# Shaping a minibinder for a DUF91 protein

A phenylalanine on a helix of the target, a DUF91 domain-containing protein from Cyanophyceae, meets side chains from two strands of a 68-residue minibinder. Nearby, the binder's first strand pairs with a target strand, and its helix lies along a target helix. Nothing here comes from an experiment: the structures and all effects on binding are computed.

Target sequence: MPYLKAKHLTEAEKKRDEKVAKSTRNLVLINDKIKFQSEEDLENYIEENFNQILPGLVLIKRQHTINTQRCDLLCSIKSVKQPVIIELKNEEDRNLISQLTRYRKALLIEKPFPEQIDYSLPVKLIAIAPTFHEDNYTDQKASKFENDFCLWEFSIDIEQGKDIAQFNLSGKTYDIPYPIFGFPGKILNSESYSKSLPTFAWEFYFRLDQKYKKDFQGLRNKLIAQPKIKEMVSTSY

Starting binder: SPRPRLDLVYRLLGDRGDPVLSVTMEEEDPRLTLSWRLPKNPRVSPVVAERIATVIGDAEETIERLRQ

This is the structural model for those sequences.
Amino acid sequence: MPYLKAKHLTEAEKKRDEKVAKSTRNLVLINDKIKFQSEEDLENYIEENFNQILPGLVLIKRQHTINTQRCDLLCSIKSVKQPVIIELKNEEDRNLISQLTRYRKALLIEKPFPEQIDYSLPVKLIAIAPTFHEDNYTDQKASKFENDFCLWEFSIDIEQGKDIAQFNLSGKTYDIPYPIFGFPGKILNSESYSKSLPTFAWEFYFRLDQKYKKDFQGLRNKLIAQPKIKEMVSTSY
Amino acid sequence: SPRPRLDLVYRLLGDRGDPVLSVTMEEEDPRLTLSWRLPKNPRVSPVVAERIATVIGDAEETIERLRQ
Repeated sequence: MPYLKAKHLTEAEKKRDEKVAKSTRNLVLINDKIKFQSEEDLENYIEENFNQILPGLVLIKRQHTINTQRCDLLCSIKSVKQPVIIELKNEEDRNLISQLTRYRKALLIEKPFPEQIDYSLPVKLIAIAPTFHEDNYTDQKASKFENDFCLWEFSIDIEQGKDIAQFNLSGKTYDIPYPIFGFPGKILNSESYSKSLPTFAWEFYFRLDQKYKKDFQGLRNKLIAQPKIKEMVSTSY
Repeated sequence: SPRPRLDLVYRLLGDRGDPVLSVTMEEEDPRLTLSWRLPKNPRVSPVVAERIATVIGDAEETIERLRQ
């Protein structure tokens, strides 16, 4: 989305800019893969698009905690009120199966939201992550709840010249509007890394010849890792 | 100019002088144009100045690979 010149903003444009500010999702490129900058960004995206991405589920509570056990999304299956626990990860995590199993036990002891959840039905245990460690599959196979787990991989893609990114889950594609892209790397200074590049900068980056992208990313990462270097991004004209 | 371009400018924090490195890309004919400048009288310790020189040397190596 270019912002190459100041213009009078209509009411529609002002409302769009407010929506963009609320809906902005920070994306980073790591080893040629696009991911959310933080797990919170992933959680926000899923919650805002819950009915599109997870049709047939009802979101009951986000970040629900029972005796120090926390799940990211406590849900039910709309038609039958079957309990569903969803864990969201922005990276692979060896401990996913044990985390879900511990929360499952806590959930069945406390039985929260009893008018919305029928605890006589088995608990469905869902993990959504960009990749799963081999230990996740080993732990699932060893669990007596093996058939209650669903491990769903997601990916994020972008098409050159578009203002949107695509979230892919279970063979379906969903829009991520208003993305902000960073140029990530091994960041020694978190202040420098937290500054995402604006969308117009990603438009230029994705138009670069593929052979230059790796070297440009490597150069930027070395510069922004220096504690006293400030990056300023602008367009000329 | 009829076409926009992207500038990424790298400066020493708190320094009002010339940038350490500038990268320019043009939208319709993407071209990586790199330039850099060291301050003539840097107001940093010798250790910091050496680290900056190393980063610039790495940048020059990267620029040379991009030109090939």

That phenylalanine is the target's F204. Each variant is made from the working design, the best so far, and compared with it. Swaps come in pairs, so their separate effects can only be inferred.

## The paired strands and their neighbours

Binder Y10 touches target L223 and I229 and hydrogen-bonds to E231, while binder R11 pairs its backbone with target K230. What does Y10F+R11P do?

The variant scores below the start and has no reliable pose. Phenylalanine lacks tyrosine's hydroxyl, and proline lacks the backbone NH used in strand pairing, so either could cost a hydrogen bond.

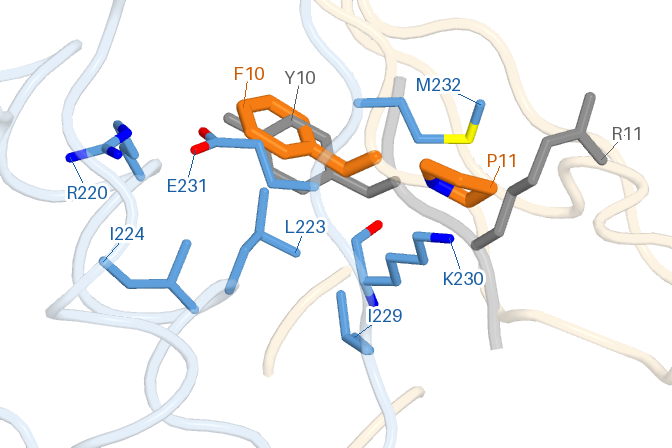
Y10F+R11P laid onto the earlier pose near target L223, K230 and E231, with old side chains gray, new ones orange and target residues blue. The close-ups each come from a single predicted structure, whose polar contacts are dashed; the text counts only contacts that most of the models share.

How does M25I+E27Y fare on the second strand, where M25 contacts target F204, L208 and F216, and E27 touches F204 and forms a salt bridge with R207?

The score is about level, and the start stays. In a shifted pose, I25 keeps only target F216, while Y27 lies against F204 and L208. Its nonpolar contact may offset the lost salt bridge.

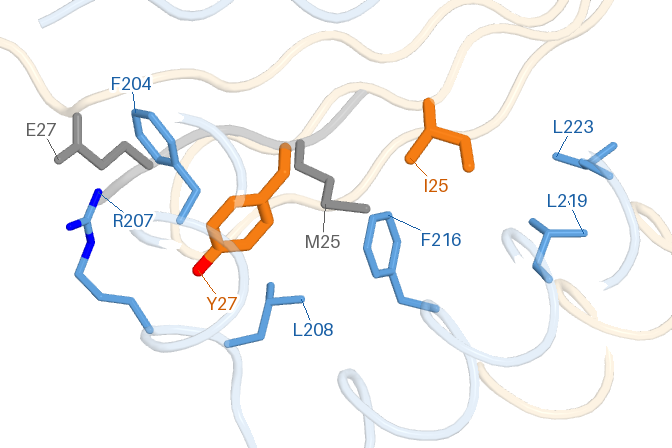
M25I+E27Y in the new pose, beside target F204, R207, L208 and F216.

Binder V9 pairs with the backbone of target M232, and V55, on the binder's helix, rests against target L223 and Q226. What follows from V9Y+V55H?

Predicted binding is weaker, and the binder cannot be placed with confidence. A polar histidine may suit L223 poorly, though no contacts are available to test that idea.

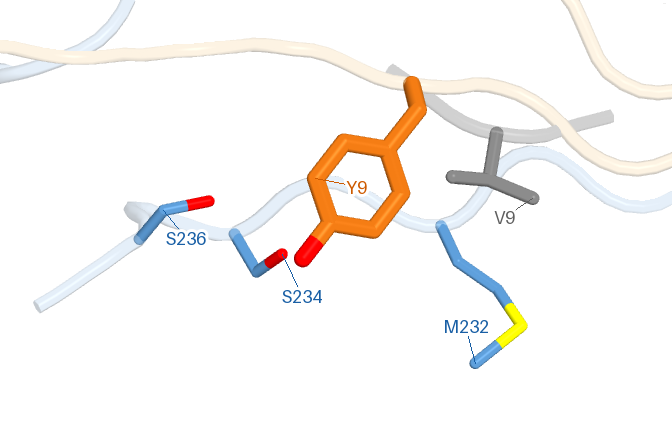
V9Y laid onto the earlier pose, near target M232, S234 and S236.

What about R11E+L34V, given that R11 bonds to target K230 through its backbone and L34, on the third strand, has no lasting target contact?

This variant scores far above the start and becomes the working design. The pose shifts: E11 keeps the backbone bond and touches target M232, while V34 reaches target L219. Binder P4 also gains a hydrogen bond to target R207. Glutamate plausibly suits the neighbourhood of positive K230 better than arginine does, but either swap could drive the gain.

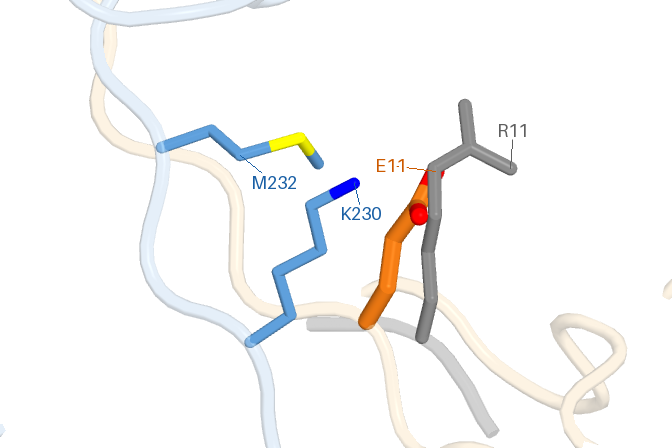
R11E in the new pose, with target K230 and M232.

## Along the first strand

In the binder's opening loop, R3 now sits against the like-charged target R207, and R5 begins the strand by pairing with target S236. How does R3Q+R5L compare?

It is far inferior by the score, with no dependable pose. Removing a repulsion might be expected to help, and leucine can still make backbone bonds, so the contacts leave this unexplained.

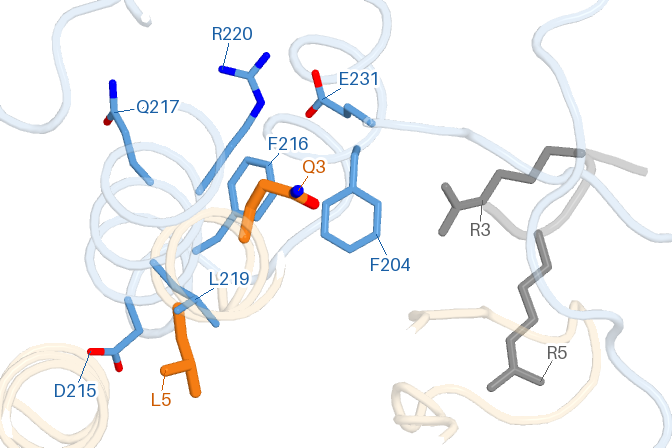
R3Q+R5L laid onto the earlier pose, with target F204, F216 and R220 among the residues drawn.

Binder R5 and D7 make backbone bonds to target S236 and S234, respectively. What happens with R5Y+D7Y?

Predicted binding hardly changes, and the swaps are not kept. Both bonds survive, and Y7 also leans on S234. Pairing here appears to tolerate some very different side chains.

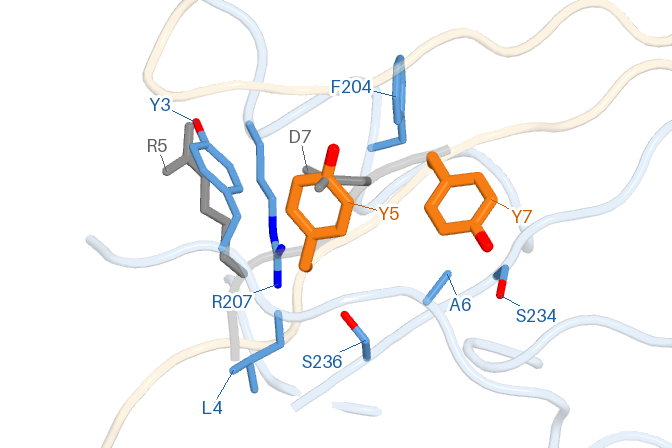
R5Y+D7Y near target L4, S234 and S236.

Where does V9F+M25L land, when V9 both touches and pairs with target M232, and M25 now contacts target F216, L219 and R220?

It scores about even with the working design, which stands. F9 keeps its pairing and spreads to target K5, A6 and S234, while L25 loses R220 and binder L13 loses its packing against target K228. The gains and losses may cancel.

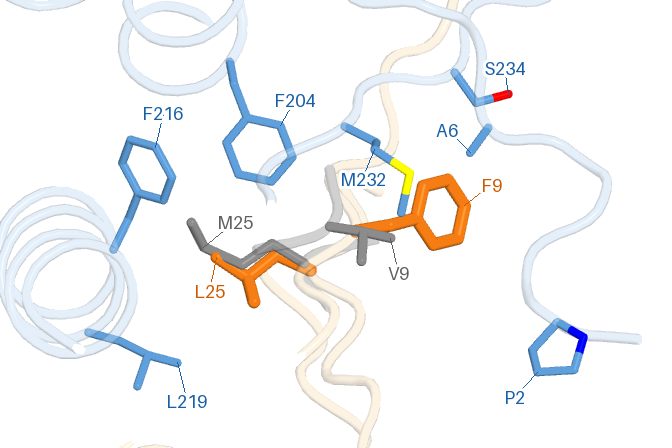
V9F+M25L among target A6, F216, L219, M232 and S234.

Next to binder V9 and its partner, target M232, binder Y10 nestles among target R220, L223, I224 and I229 and hydrogen-bonds to E231. What comes of V9I+Y10E?

Predicted binding is far weaker. The binder adopts a different pose in which neither new residue holds a steady contact. Since isoleucine is a mild change, the likelier cause is trading an aromatic ring for a negative charge in a largely nonpolar pocket beside E231.

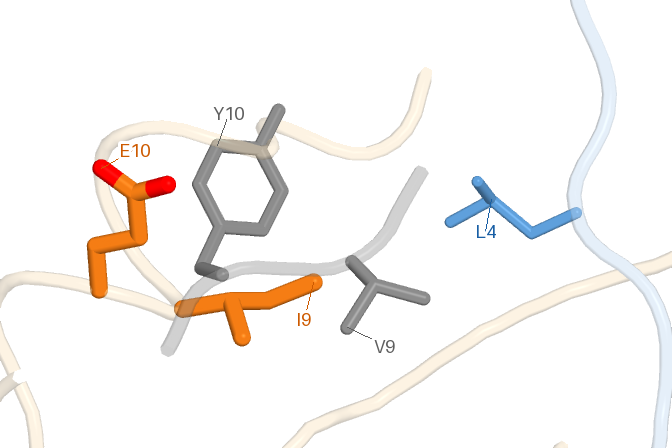
V9I+Y10E in the new pose, with target L4.

## Facing the target's helices

R65, on the binder's helix, forms a salt bridge with target D215, while binder R5 pairs with target S236. What is the effect of R5E+R65W?

The variant falls far below the working design in score, and its placement is uncertain. Tryptophan cannot replace the salt bridge, which may account for the drop, although the charge reversal at position 5 could contribute.

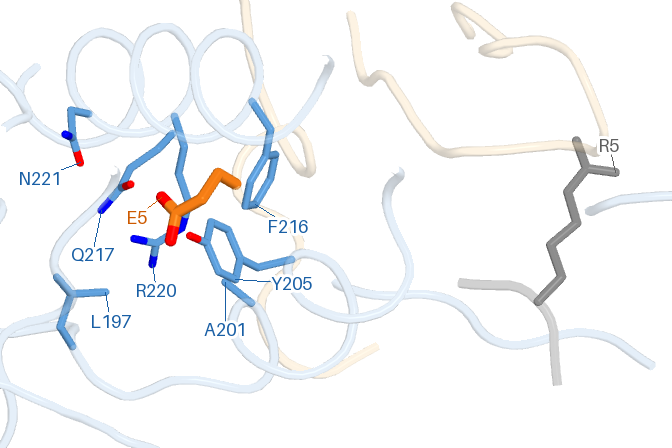
R5E laid onto the earlier pose, with target L197, A201 and Y205 among those shown.

Binder L6 touches target E203, F204, R207 and T235, and third-strand L32 meets target F204, L208, Y212, D215 and F216. How does L6E+L32S score?

Below the working design. E6 lies against target F200 and V233 instead, and S32 has no steady partner. Both leucine contacts with F204 are gone, suggesting that this surface prefers nonpolar cover.

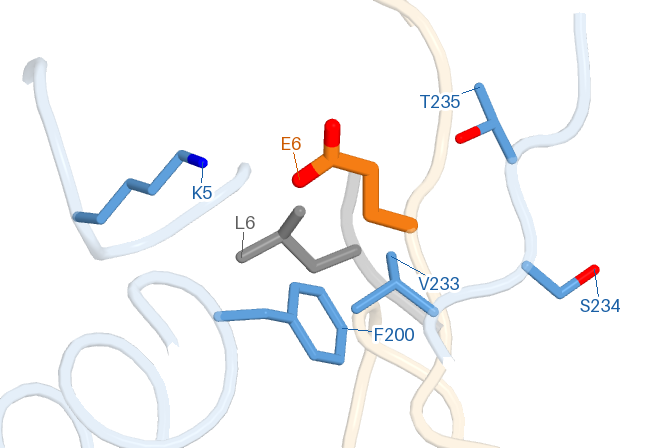
L6E in the new pose, near target F200, V233 and T235.

## The sheet and its flanks

What does E11L+T24W bring, where E11 pairs with target K230 and touches M232, and second-strand T24 makes no regular target contact?

Predicted binding weakens greatly, and no trustworthy pose emerges. That would fit a preference for glutamate near K230, but the bulky tryptophan might also disturb the binder's sheet.

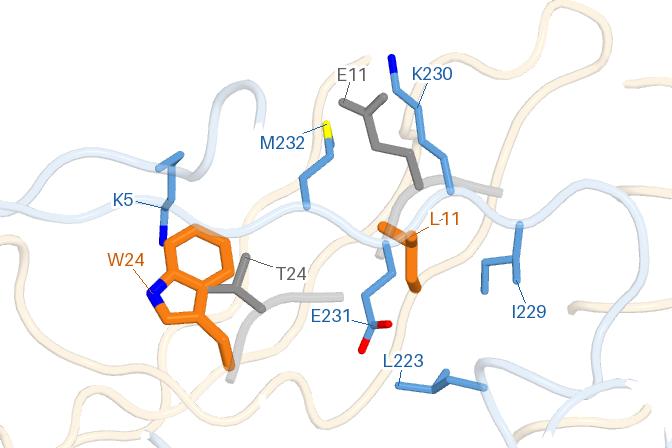
E11L+T24W laid onto the earlier pose, near target K5, K230 and M232.

Binder L13 both pairs with and rests against target K228, and E61, on the binder's helix, forms a salt bridge with target K222. What results from L13A+E61L?

By the score, the variant is far inferior. The pose shifts, with A13 retaining both kinds of contact and L61 no longer engaging the target. The lost salt bridge is a plausible cause, though alanine's smaller surface may matter too.

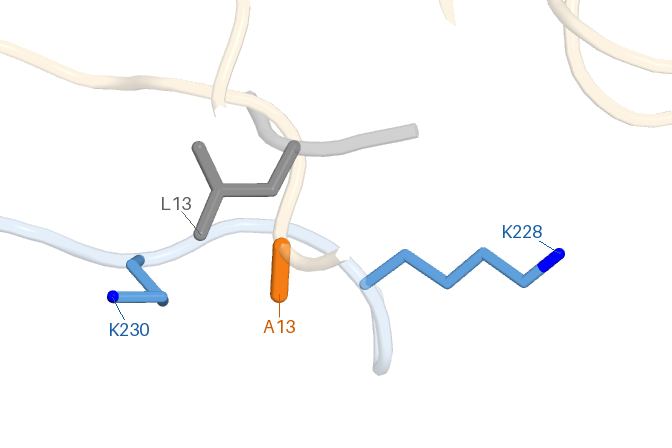
L13A in the new pose, beside target K228 and K230.

And P2I+M25V, which alters a loop proline with no steady target contact and the methionine lying against target F216, L219 and R220?

The score barely moves, so the working design remains. I2 stays free, V25 touches target F204 and F216, and binder E27 loses its salt bridge with target R207. Position 25 seems to accept several aliphatic side chains.

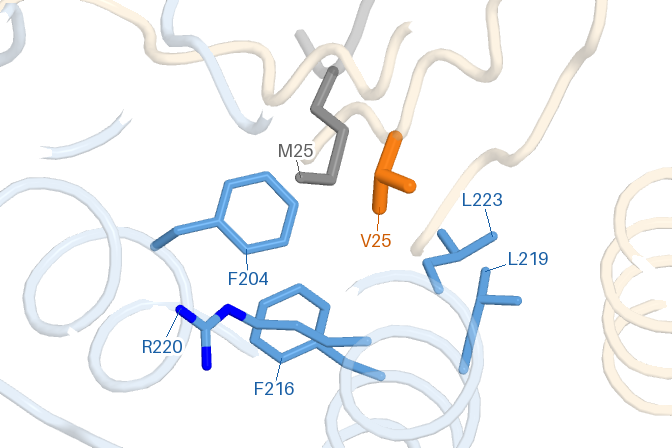
M25V with target F204, F216, L219 and R220.

Binder Y10 occupies the pocket around target L223, I224 and I229, and binder V34 touches target L219. How does Y10W+V34W turn out?

It scores far below the working design. W10 keeps most contacts, including the hydrogen bond to target E231, but loses I224, and W34 loses L219. Binder V23 also parts from target L223. One or both rings may be too large for a close fit.

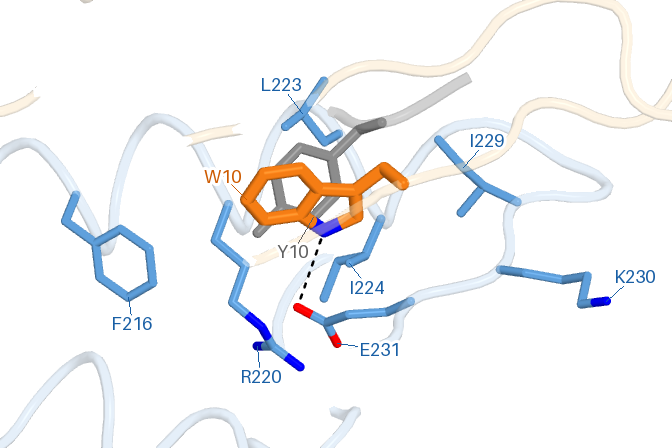
Y10W among target R220, L223, I224, I229 and E231.

Binder L13 sits at target K228, while binder E27 touches target F204 and L208 and forms its salt bridge with R207. What does L13I+E27V do?

Predicted binding is stronger, and this variant becomes the working design. I13 preserves the K228 contacts, and V27 meets target F204, L208 and F216. Binder R3 moves away from target R207, and binder P2 and P4 gain contacts with target Y237 and F204, respectively. Valine probably suits this oily patch well enough to outweigh the salt bridge, though isoleucine's preference for strands may also help.

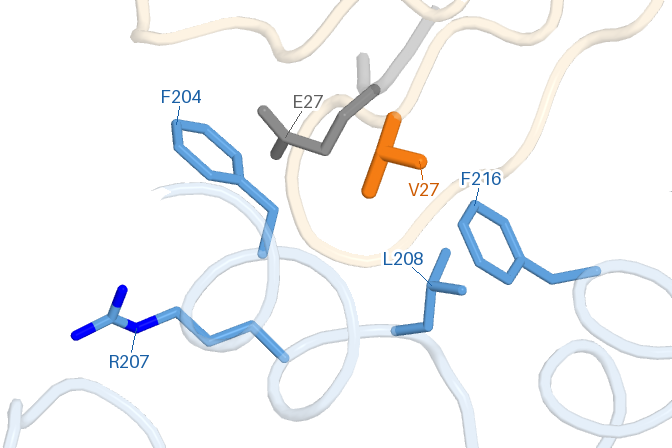
E27V beside target F204, R207, L208 and F216.

## The whole interface

The best design overall carries R11E+L13I+E27V+L34V. It is far superior to the start by the score, and its interface is predicted with confidence.

Final binder: SPRPRLDLVYELIGDRGDPVLSVTMEVEDPRLTVSWRLPKNPRVSPVVAERIATVIGDAEETIERLRQ

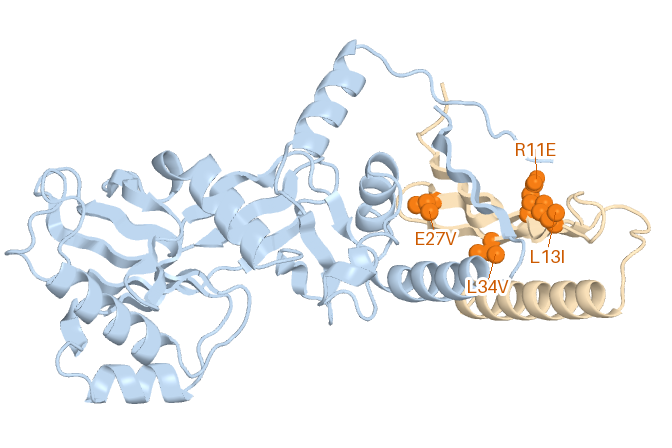
The final complex, with the target pale blue, the binder pale orange and side chains that differ from the start as orange spheres.

The predictions favor a binder strand whose positions 5, 7, 9, 11 and 13 pair with the target's backbone from S236 to K228, with glutamate at 11 and a sizeable aliphatic residue at 13. Between these, binder L6 and L8 cover target F204 and F216, and tyrosine at 10 combines a ring against target L223 with a hydrogen bond to E231.

Over the target's helices, they favor modest nonpolar side chains at binder positions 25, 27, 32 and 34, bordered by complementary charges: binder E61 facing target K222, and binder R65 facing target D215. With the caution that every swap has a partner, they argue against proline in the paired strand, charged or small polar residues at 6, 10 and 32, tryptophan at 10 and 34, and giving up either salt bridge on the binder's helix.